Changes at the interface between a helical minibinder and a ferredoxin

The starting design was a 93-residue minibinder that laid its first two helices against a short helical stretch and the neighbouring loops of its target, 2Fe-2S ferredoxin 1 from Hexamita inflata.

Target sequence: MIPIQIKQEGELLSYLVEKNKNLLQELKRLNIQINDGCDGKLTCGACHVQINSQKSQLNITDDEKDMLQFVPGVKGNSRLACGVLVEDSLTDSIITVVKQE

Starting binder sequence: HRRARQQRLIERKKKEIIRLVREIDRILAGLSEEAAKDLDEELARHKRRIFGIFAVYARENRKPGSDLDGVIRANENIIREVKRLLRKAKRAQ

Computed backbone of the complex, before any changes:
Amino acid sequence: MIPIQIKQEGELLSYLVEKNKNLLQELKRLNIQINDGCDGKLTCGACHVQINSQKSQLNITDDEKDMLQFVPGVKGNSRLACGVLVEDSLTDSIITVVKQE
Amino acid sequence: HRRARQQRLIERKKKEIIRLVREIDRILAGLSEEAAKDLDEELARHKRRIFGIFAVYARENRKPGSDLDGVIRANENIIREVKRLLRKAKRAQ
């Protein structure tokens, strides 16, 4: 289990997530409100999060990059939660859930 | 049978859209900022429309038995528009 903080709707709360799990699945397990419109298949971009981490560089696939280019409000720390594997590099990260309109 | 064919067709069209946009991005990255500015803005507008089309498909595809013809037409329309932008980008090279 690794500690993260989740920022949503002006609140910043601490959670524990299981290593080697998909981040979207862990957010859903924790009852975090996040869109999963494409069922984790990287086809809709609805699970947009921003990850602020001291050790920011996580592996990102070409498929995820392809989808991110269409997502409104993408920044340099933007990811699709369904493309993120929970690893030690995520420890103490602040994950902002980006509201889709 | 009909719905499954619609789904496969939409997935093929989505891959085509991604391929076309990737090529436009590659061309624009090779241009000066001045030469690329208007094309970058047009591409950004298309990307927002593409996101909307992908979101509609995701929502409609989760509904049992929904008819996906409208999604197919939307993808066809945006493909034509993106192809026109690609031609503009090639002329700017």
């Amino acid at each position: 289990m690794i500690p993260i903080q989740i920022k949503q709707e002006g609140e910043l709360l601490s959670y524990l997530v299981e290593k080697n799990k998909n981040l979207l699945q862990e957010l859903k397990r924790l009852n975090i409100q996040i869109n999963d419109g494409c069922d984790g298949k990287l086809t809709c971009g609805a699970c947009h999060v921003q990850i602020n981490s001291q050790k920011s560089q996580l592996n990102i696939t070409d498929d995820e990059k392809d989808m991110l280019q269409f997502v409104p409000g993408v920044k340099g720390n933007s990811r699709l939660a369904c493309g993120v594997l929970v690893e030690d590099s995520l420890t103490d990260s602040i994950i902002t859930v980006v509201k889709q309109e | 049978h009909r719905r499954a064919r619609q789904q496969r067709l939409i997935e093929r069209k989505k891959k085509e859209i991604i391929r076309l946009v990737r090529e436009i991005d590659r061309i624009l990255a090779g241009l000066s900022e001045e030469a690329a500015k208007d094309l970058d803005e047009e591409l950004a507008r298309h990307k927002r429309r593409i996101f909307g089309i992908f979101a509609v498909y995701a929502r409609e595809n989760r509904k049992p038995g929904s008819d996906l013809d409208g999604v197919i037409r939307a993808n066809e329309n945006i493909i034509r528009e993106v192809k026109r932008l690609l031609r503009k980008a090639k002329r700017a090279q």

The binder's Ile18 and Val21, on helix 1, and Lys47, Ile50, Phe51 and Phe54, on helix 2, gathered around the target's Phe70. Nearby, binder Arg22 paired with target Asp66. Farther along, the binder's Lys14, Ala58 and Arg62 met a target loop at Thr43, Gly37 and Asp36, respectively. Nothing here was measured: the structures were predicted, and each outcome came from comparing computed interfaces. Every round was built on and judged against the reference, the best design up to that point.

The first round combined Ile18→Leu and Phe51→Ile. Ile18 had rested on the target's Asp66 and Phe70, and Phe51 on its Gly45, Phe70, Val71 and Pro72. Predicted binding was far weaker, and the model could no longer place the binder with confidence. Both replacements were hydrophobic, which suggested that shape mattered at one or both sites.

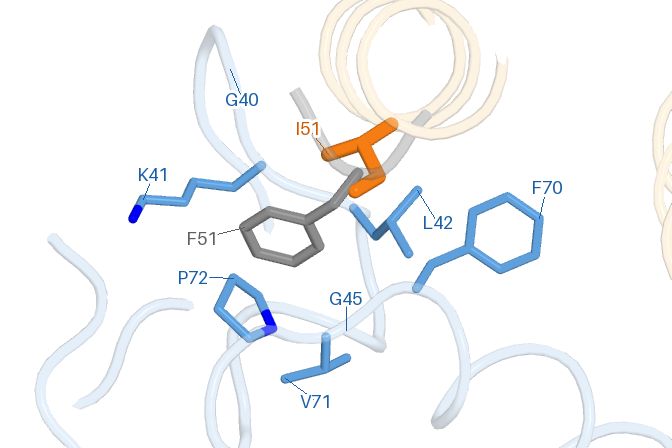
Phe51→Ile near target Gly45, Phe70, Val71 and Pro72, with the old side chain in gray, the new one in orange and target residues in blue. Throughout, dashed lines are the polar contacts of just the one model drawn; the text follows the consensus of the predictions, so the two can differ.

Next came Val21→Leu and Arg22→Lys, where the valine had touched target Phe70 and the arginine had formed the salt bridge to target Asp66. The pair was expected to reduce affinity sharply. No reliable arrangement emerged. Leucine may have crowded the ring, or lysine may have lacked the reach of arginine despite keeping its charge.

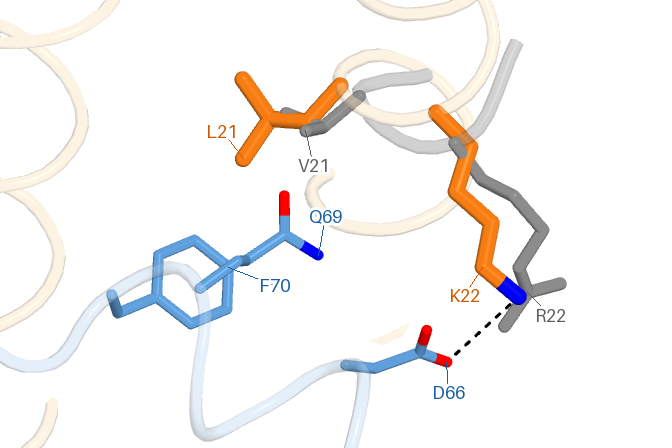
Val21→Leu and Arg22→Lys beside target Asp66, Gln69 and Phe70.

Lys47→Gln was tried alone, replacing a side chain that lay against the target's Gln69 and Phe70. By the model, this variant was much less likely to bind. Its placement was uncertain, but a reasonable inference is that the long aliphatic stem of lysine, its charge, or both supplied something glutamine could not.

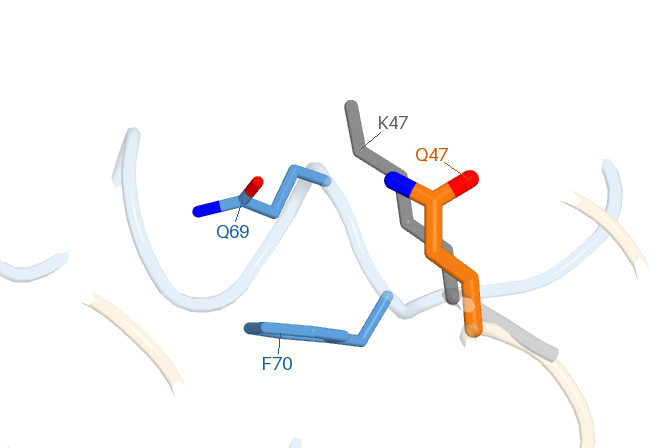
Lys47→Gln with target Gln69 and Phe70.

The fourth round paired Asp25→Gln, at a helix 1 residue that only grazed target Gln69, with Phe51→Val, at the ring lying between target Gly45 and Pro72. Predicted binding fell steeply, leaving no trustworthy complex to inspect. A small branched side chain probably could not span the surface the ring had covered, though this round alone did not separate the two changes.

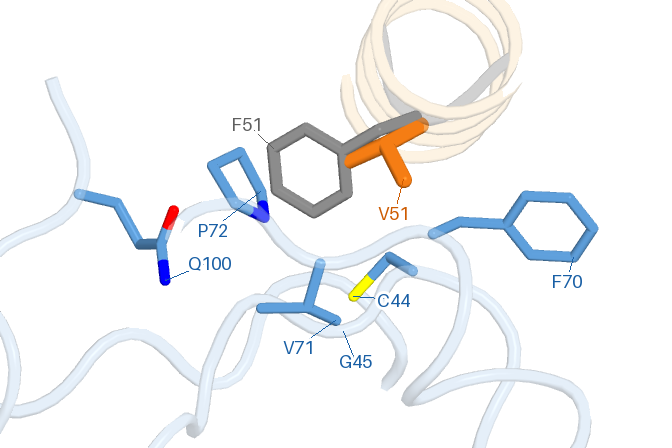
Phe51→Val, laid onto the earlier design's pose, near target Gly45, Phe70, Val71 and Pro72.

Phe51→Val was then combined with Ile18→Tyr, so that residues touching target Phe70 were changed on both helices. This design was predicted to bind far more weakly, and its position was unresolved. An aromatic ring added on helix 1 apparently did not make up for the one removed from helix 2.

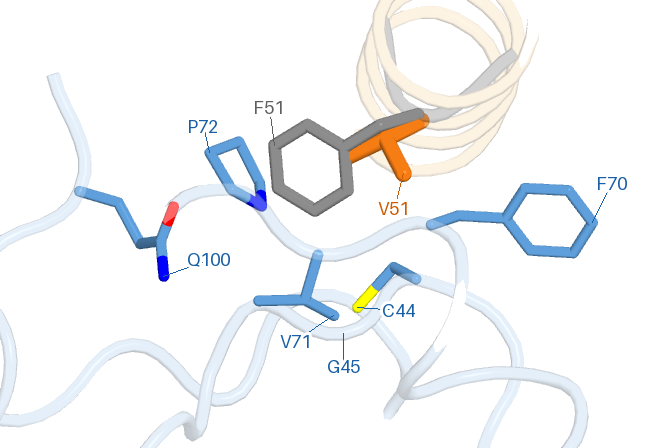
Phe51→Val superimposed on the earlier design's pose, with target Cys44, Gly45, Phe70 and Pro72.

In the sixth round Asp25→Gln was made by itself, at the edge of the site by target Gln69. Predicted binding was essentially unchanged, and the starting design remained the reference. The glutamine made a hydrogen bond to Gln69, but such a peripheral bond may gain little over bonding to water. This pointed to Phe51→Val as the likely cause of the loss in the fourth round.

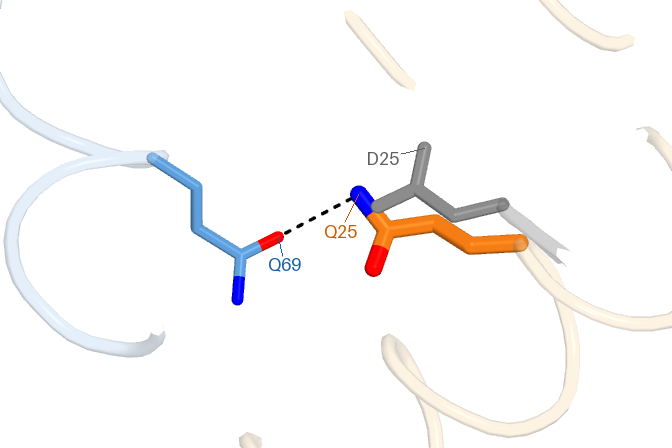
Asp25→Gln next to target Gln69.

Phe51→Glu followed, changing only the ring that lay on the target's Gly45, Phe70, Val71 and Pro72. It was expected to reduce affinity greatly, and the model found no convincing way to dock the binder. A carboxylate would plausibly pay a heavy price for shedding water against so nonpolar a patch.

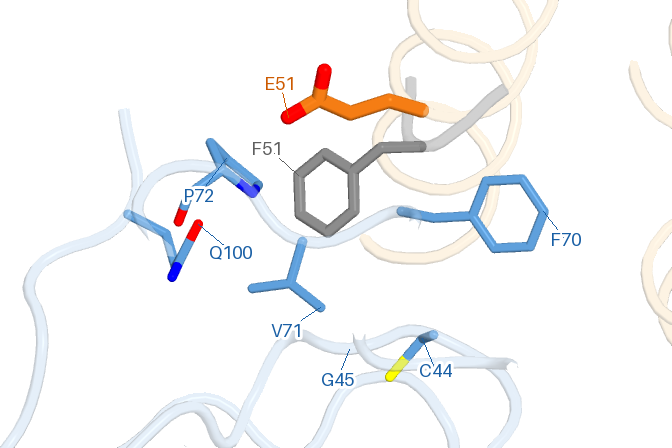
Phe51→Glu among target Gly45, Phe70, Val71 and Pro72.

The eighth round changed three binder residues bordering target Phe70: Val21→Trp, Lys47→Leu and Phe51→Met. The result was far less likely to bind, by the model, and had no dependable orientation. Hydrophobic character again seemed insufficient. Tryptophan might have been too large, while leucine lacks the amine of lysine and methionine the flat face of phenylalanine.

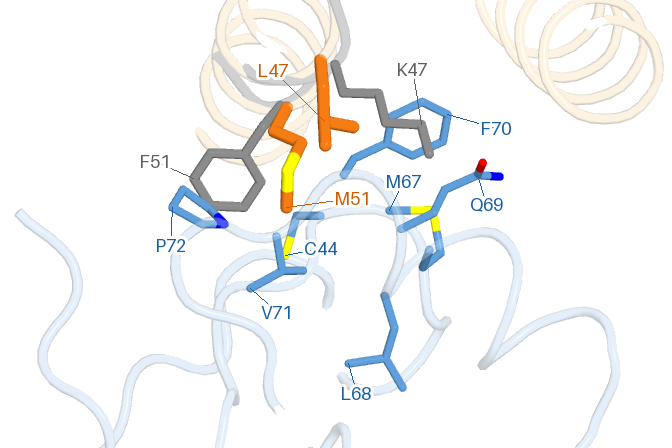
Phe51→Met and Lys47→Leu, laid onto the earlier design's pose, with target Gln69, Phe70, Val71 and Pro72.

Lys47→His came with Ala58→Ser. The lysine had lain along the target's Gln69 and Phe70, and the alanine against its Gly37. Predicted binding was weaker, though the drop was smaller than with Lys47→Gln. The complex was too uncertain for its contacts to explain that difference.

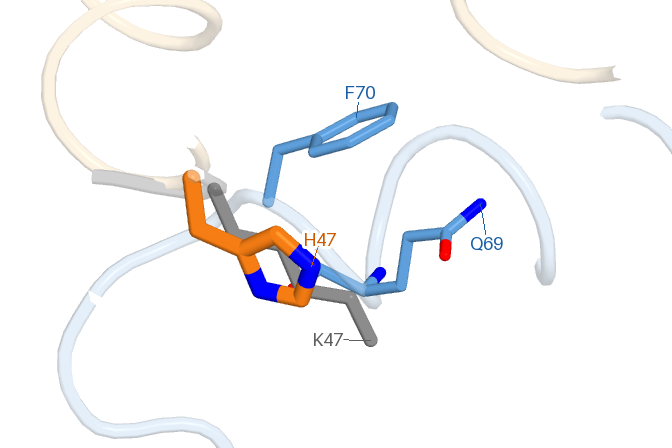
Lys47→His beside target Gln69 and Phe70.

The tenth round joined Phe51→Ile, at the nonpolar patch, to Arg62→His. Arg62 had held target Asp36 through a salt bridge and a hydrogen bond to its backbone. Expected affinity dropped a long way, and no clear binding mode remained. Histidine is shorter and mostly uncharged, so a lost ion pair may have compounded the loss of the phenyl ring.

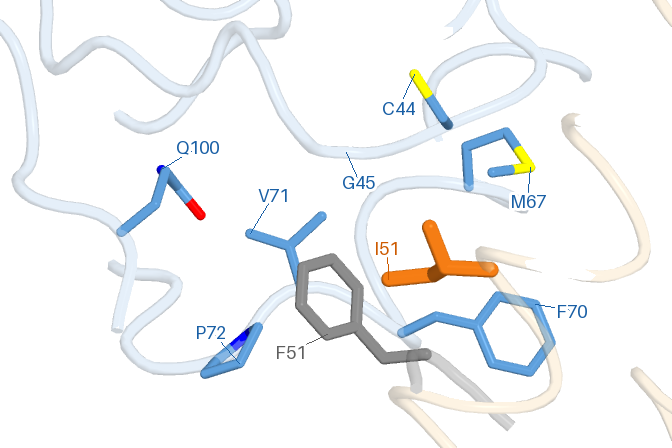
Phe51→Ile with target Gly45, Met67, Phe70 and Pro72.

Ile18→Ser, Lys47→Glu and Ala58→Glu were made together, at positions that had touched the target's Asp66, Gln69, Phe70 and Gly37 between them. The model made this variant much less likely to bind and could not settle its position. Nonpolar packing was probably lost, and the added acids may have been repelled by a target surface already carrying Asp36, Asp39 and Asp66.

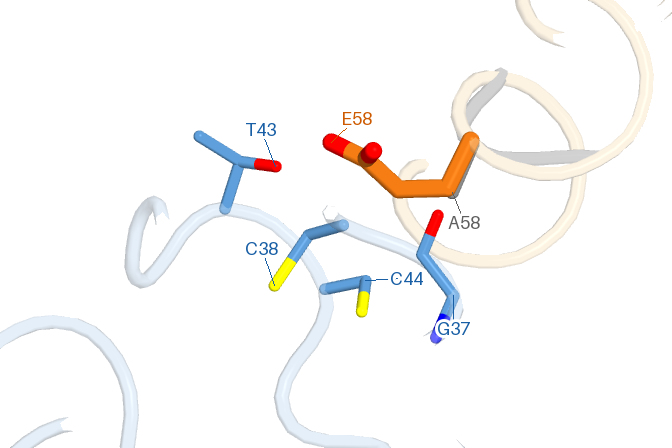
Ala58→Glu, laid onto the earlier design's pose, near target Gly37, Cys38, Thr43 and Cys44.

The twelfth round brought Lys14→Arg, Ile18→Val and Ala55→Val. Lys14 had leaned on target Thr43 and bonded to its backbone, Ile18 had met target Asp66 and Phe70, and Ala55, on helix 2, had no consistent partner. This design was predicted to bind more tightly and became the reference, with all three changes carried forward. Arg14 and Val18 kept their predecessors' contacts, Val55 brushed target Cys44, and binder Phe54 now packed against that cysteine too. The redistributed bulk may have seated the helices better against the loop, but no single change could be credited.

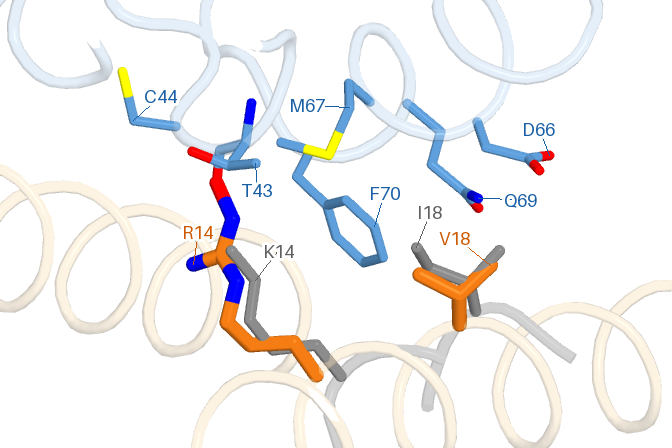
Ile18→Val and Lys14→Arg with target Thr43, Cys44, Asp66 and Phe70.

Asn75→Arg altered a residue on helix 3 that made no lasting contact with the target. Predicted binding was stronger, and the change was kept in the new reference. The arginine made no steady contact either, and binder Arg62 lost its hydrogen bond to the backbone of target Asp36, so the contacts did not explain the gain. Better helix formation or longer-range attraction to the acidic site were possibilities only.

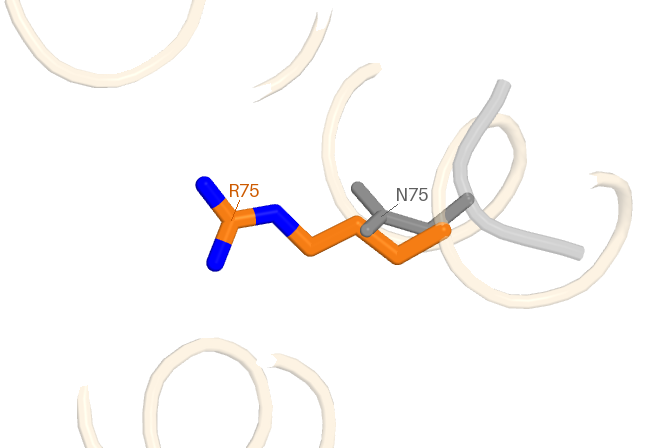
Asn75→Arg, with no target residue close enough to be drawn.

The next round made Lys47→His, Ile50→Val and Phe51→Met along helix 2. All three original residues touched target Phe70. In this reference Lys47 also hydrogen-bonded to target Gln69, and the patch under Phe51 extended to target Ala46 and Gln100. The combination was expected to reduce affinity severely, and it yielded no credible complex. It probably removed too much of the wall on that side of Phe70.

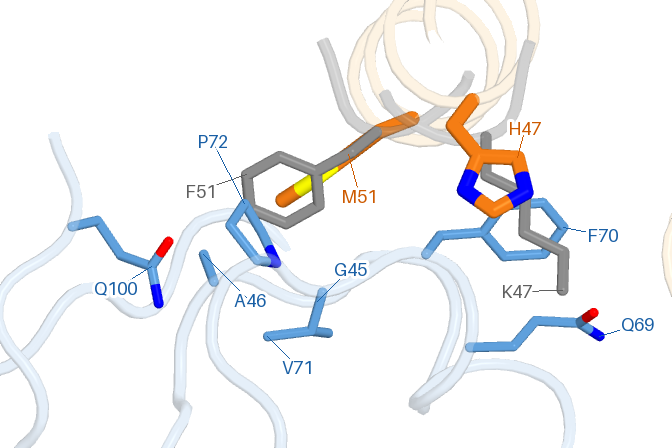
Phe51→Met and Lys47→His near target Gly45, Gln69, Phe70 and Pro72.

In the fifteenth round Arg22→Asn replaced the salt-bridge partner of target Asp66, while Tyr57→Gly removed a helix 2 side chain with no regular target contact. Together they were expected to enhance affinity, and both passed into the reference. Asn22 hydrogen-bonded to the target's Asp66 and Gln69. At the far end, binder Ala58 gained contact with target Cys38, and binder Arg62 regained its backbone bond to target Asp36, though it also came near the like charge of target Lys28. A short amide may have suited that rim, or removing the tyrosine may have let helix 2 settle differently; the two were not tested apart.

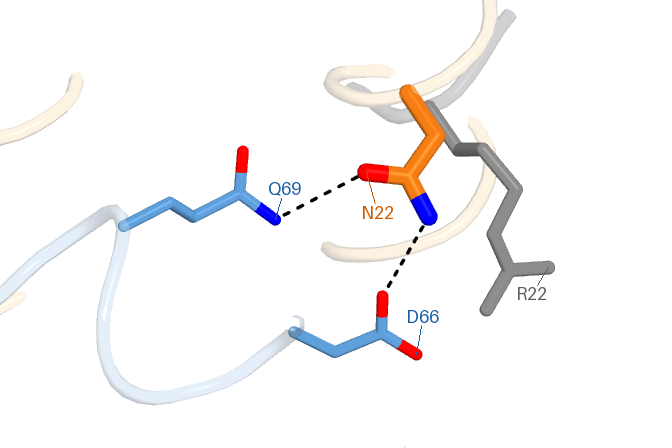
Arg22→Asn with target Asp66 and Gln69.

Phe51→Leu and Phe54→His came next. Phe51 had covered the target's Gly45, Phe70, Val71, Pro72 and Gln100, and Phe54 its Cys44, Met67 and Phe70. Binding was predicted to be much weaker. Leu51 reached only Gly45, while His54 kept Cys44 and Met67, so neither touched Phe70 any longer. That shrunken packing supported the idea that the phenyl rings were valuable for their reach and broad nonpolar faces.

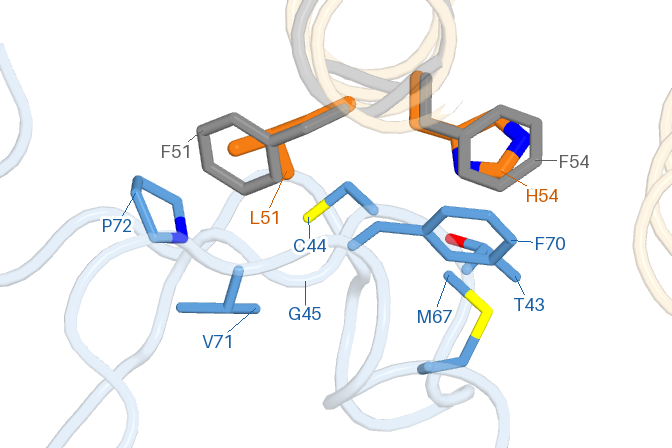
Phe51→Leu and Phe54→His among target Cys44, Gly45, Met67, Phe70 and Pro72.

Ala58→Leu was made alone, where the methyl group had sat against the target's Gly37, Cys38 and Cys44. The variant was predicted to bind more weakly. Leucine touched the same residues, but binder Arg62 lost its backbone bond to target Asp36 and was no longer near target Lys28. The larger side chain probably propped the helix away from the loop. The lost bond alone was an unlikely explanation, since it had also disappeared with Asn75→Arg.

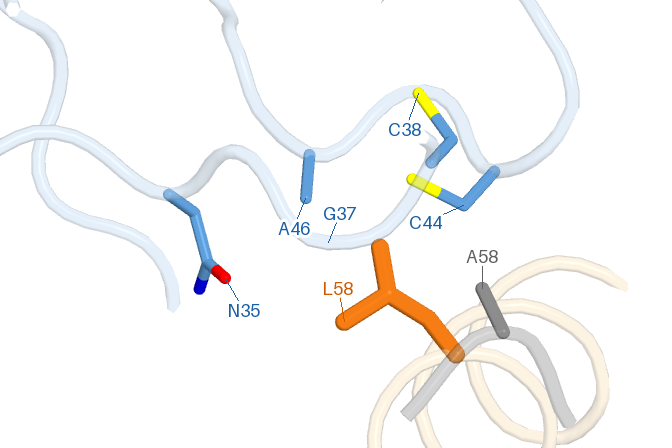
Ala58→Leu beside target Gly37, Cys38 and Cys44.

The eighteenth round combined Val18→Asp and Val21→Ile. Both valines had touched target Phe70, and Val18 also lay on target Asp66. Predicted affinity declined. Ile21 stayed on the ring, but Asp18 left it and sat close to the negative charge of Asp66. Binder Arg14 lost its packing with target Thr43, and binder Lys47 let go of target Gln69. A new salt bridge from binder Lys15 to target Asp63 did not compensate. Repulsion at position 18 seemed the likelier cause, although it was not isolated.

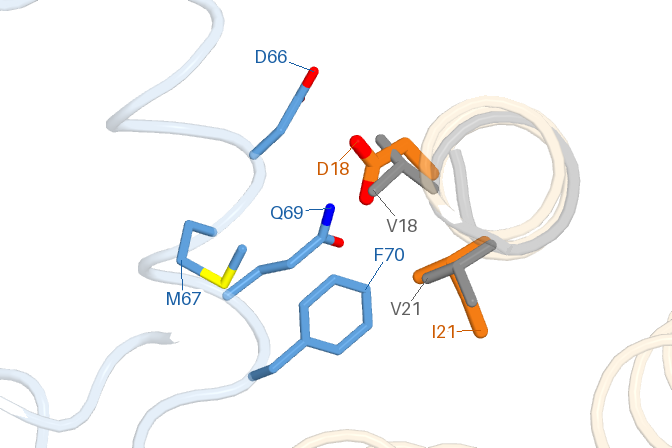
Val18→Asp and Val21→Ile with target Asp66, Met67, Gln69 and Phe70.

Arg14→Met, Lys47→Met and Ala58→Lys were then tried together. Arg14 had rested on the target's Thr43, Lys47 on its Gln69 and Phe70, and Ala58 on its Gly37, Cys38 and Cys44. By the model, binding became far less likely, with no reliable placement. Methionine could not reproduce the lysine's hydrogen bond to Gln69, and a long side chain at position 58 may not have fitted.

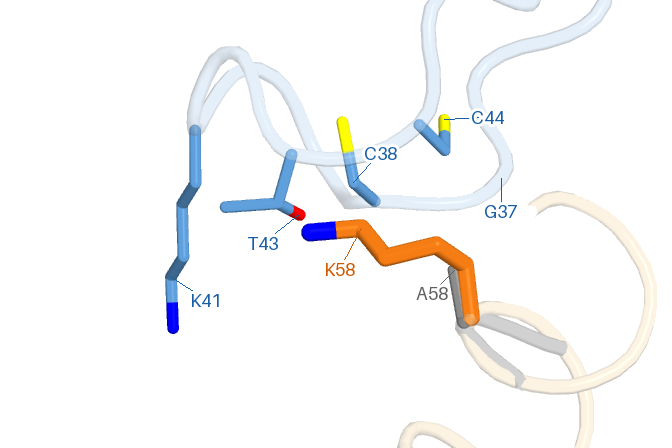
Ala58→Lys, laid onto the earlier design's pose, near target Gly37, Cys38, Lys41 and Cys44.

The best design overall was therefore the one from the fifteenth round, carrying Lys14→Arg, Ile18→Val, Arg22→Asn, Ala55→Val, Tyr57→Gly and Asn75→Arg. It was predicted to bind far more tightly than the starting design, and its interface was modelled with confidence.

Final binder sequence: HRRARQQRLIERKRKEIVRLVNEIDRILAGLSEEAAKDLDEELARHKRRIFGIFVVGARENRKPGSDLDGVIRARENIIREVKRLLRKAKRAQ

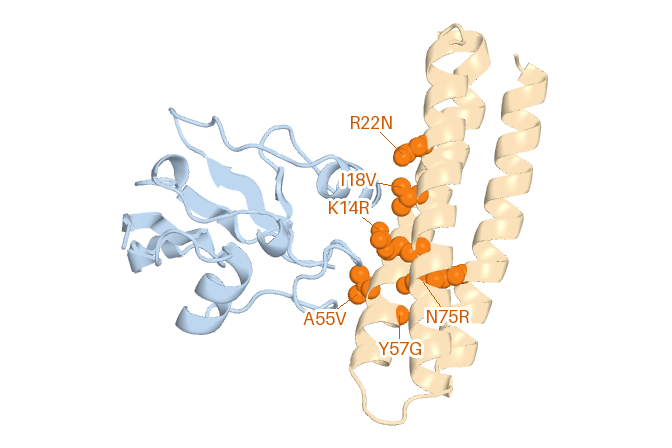
The whole final complex, with the target in pale blue, the binder in pale orange and the side chains that differ from the start as orange spheres.

For this target, the predictions favor a closely fitted enclosure around its Phe70. On the binder, that means phenylalanine at position 51 and probably at 54, compact branched hydrophobic residues at 18, 21 and 50, and lysine at 47, lying along the ring and bonding to target Gln69. The case is strongest for Phe51 and Lys47: every variant that replaced either had weaker predicted binding, including a single change at each. The other positions in this enclosure were changed only in combination.

Around that core, the predictions favor a small alanine at binder position 58 against the target's cysteine-bearing loop. With less direct support, they favor arginine at 62 facing target Asp36, arginine at 14 on target Thr43, and asparagine at 22 between target Asp66 and Gln69. Arginine at binder position 75 is also favored, though it lies outside the interface. They argue against trading the rings for smaller or polar side chains, adding bulk at 58, and placing acids on the nonpolar patch or beside target Asp66.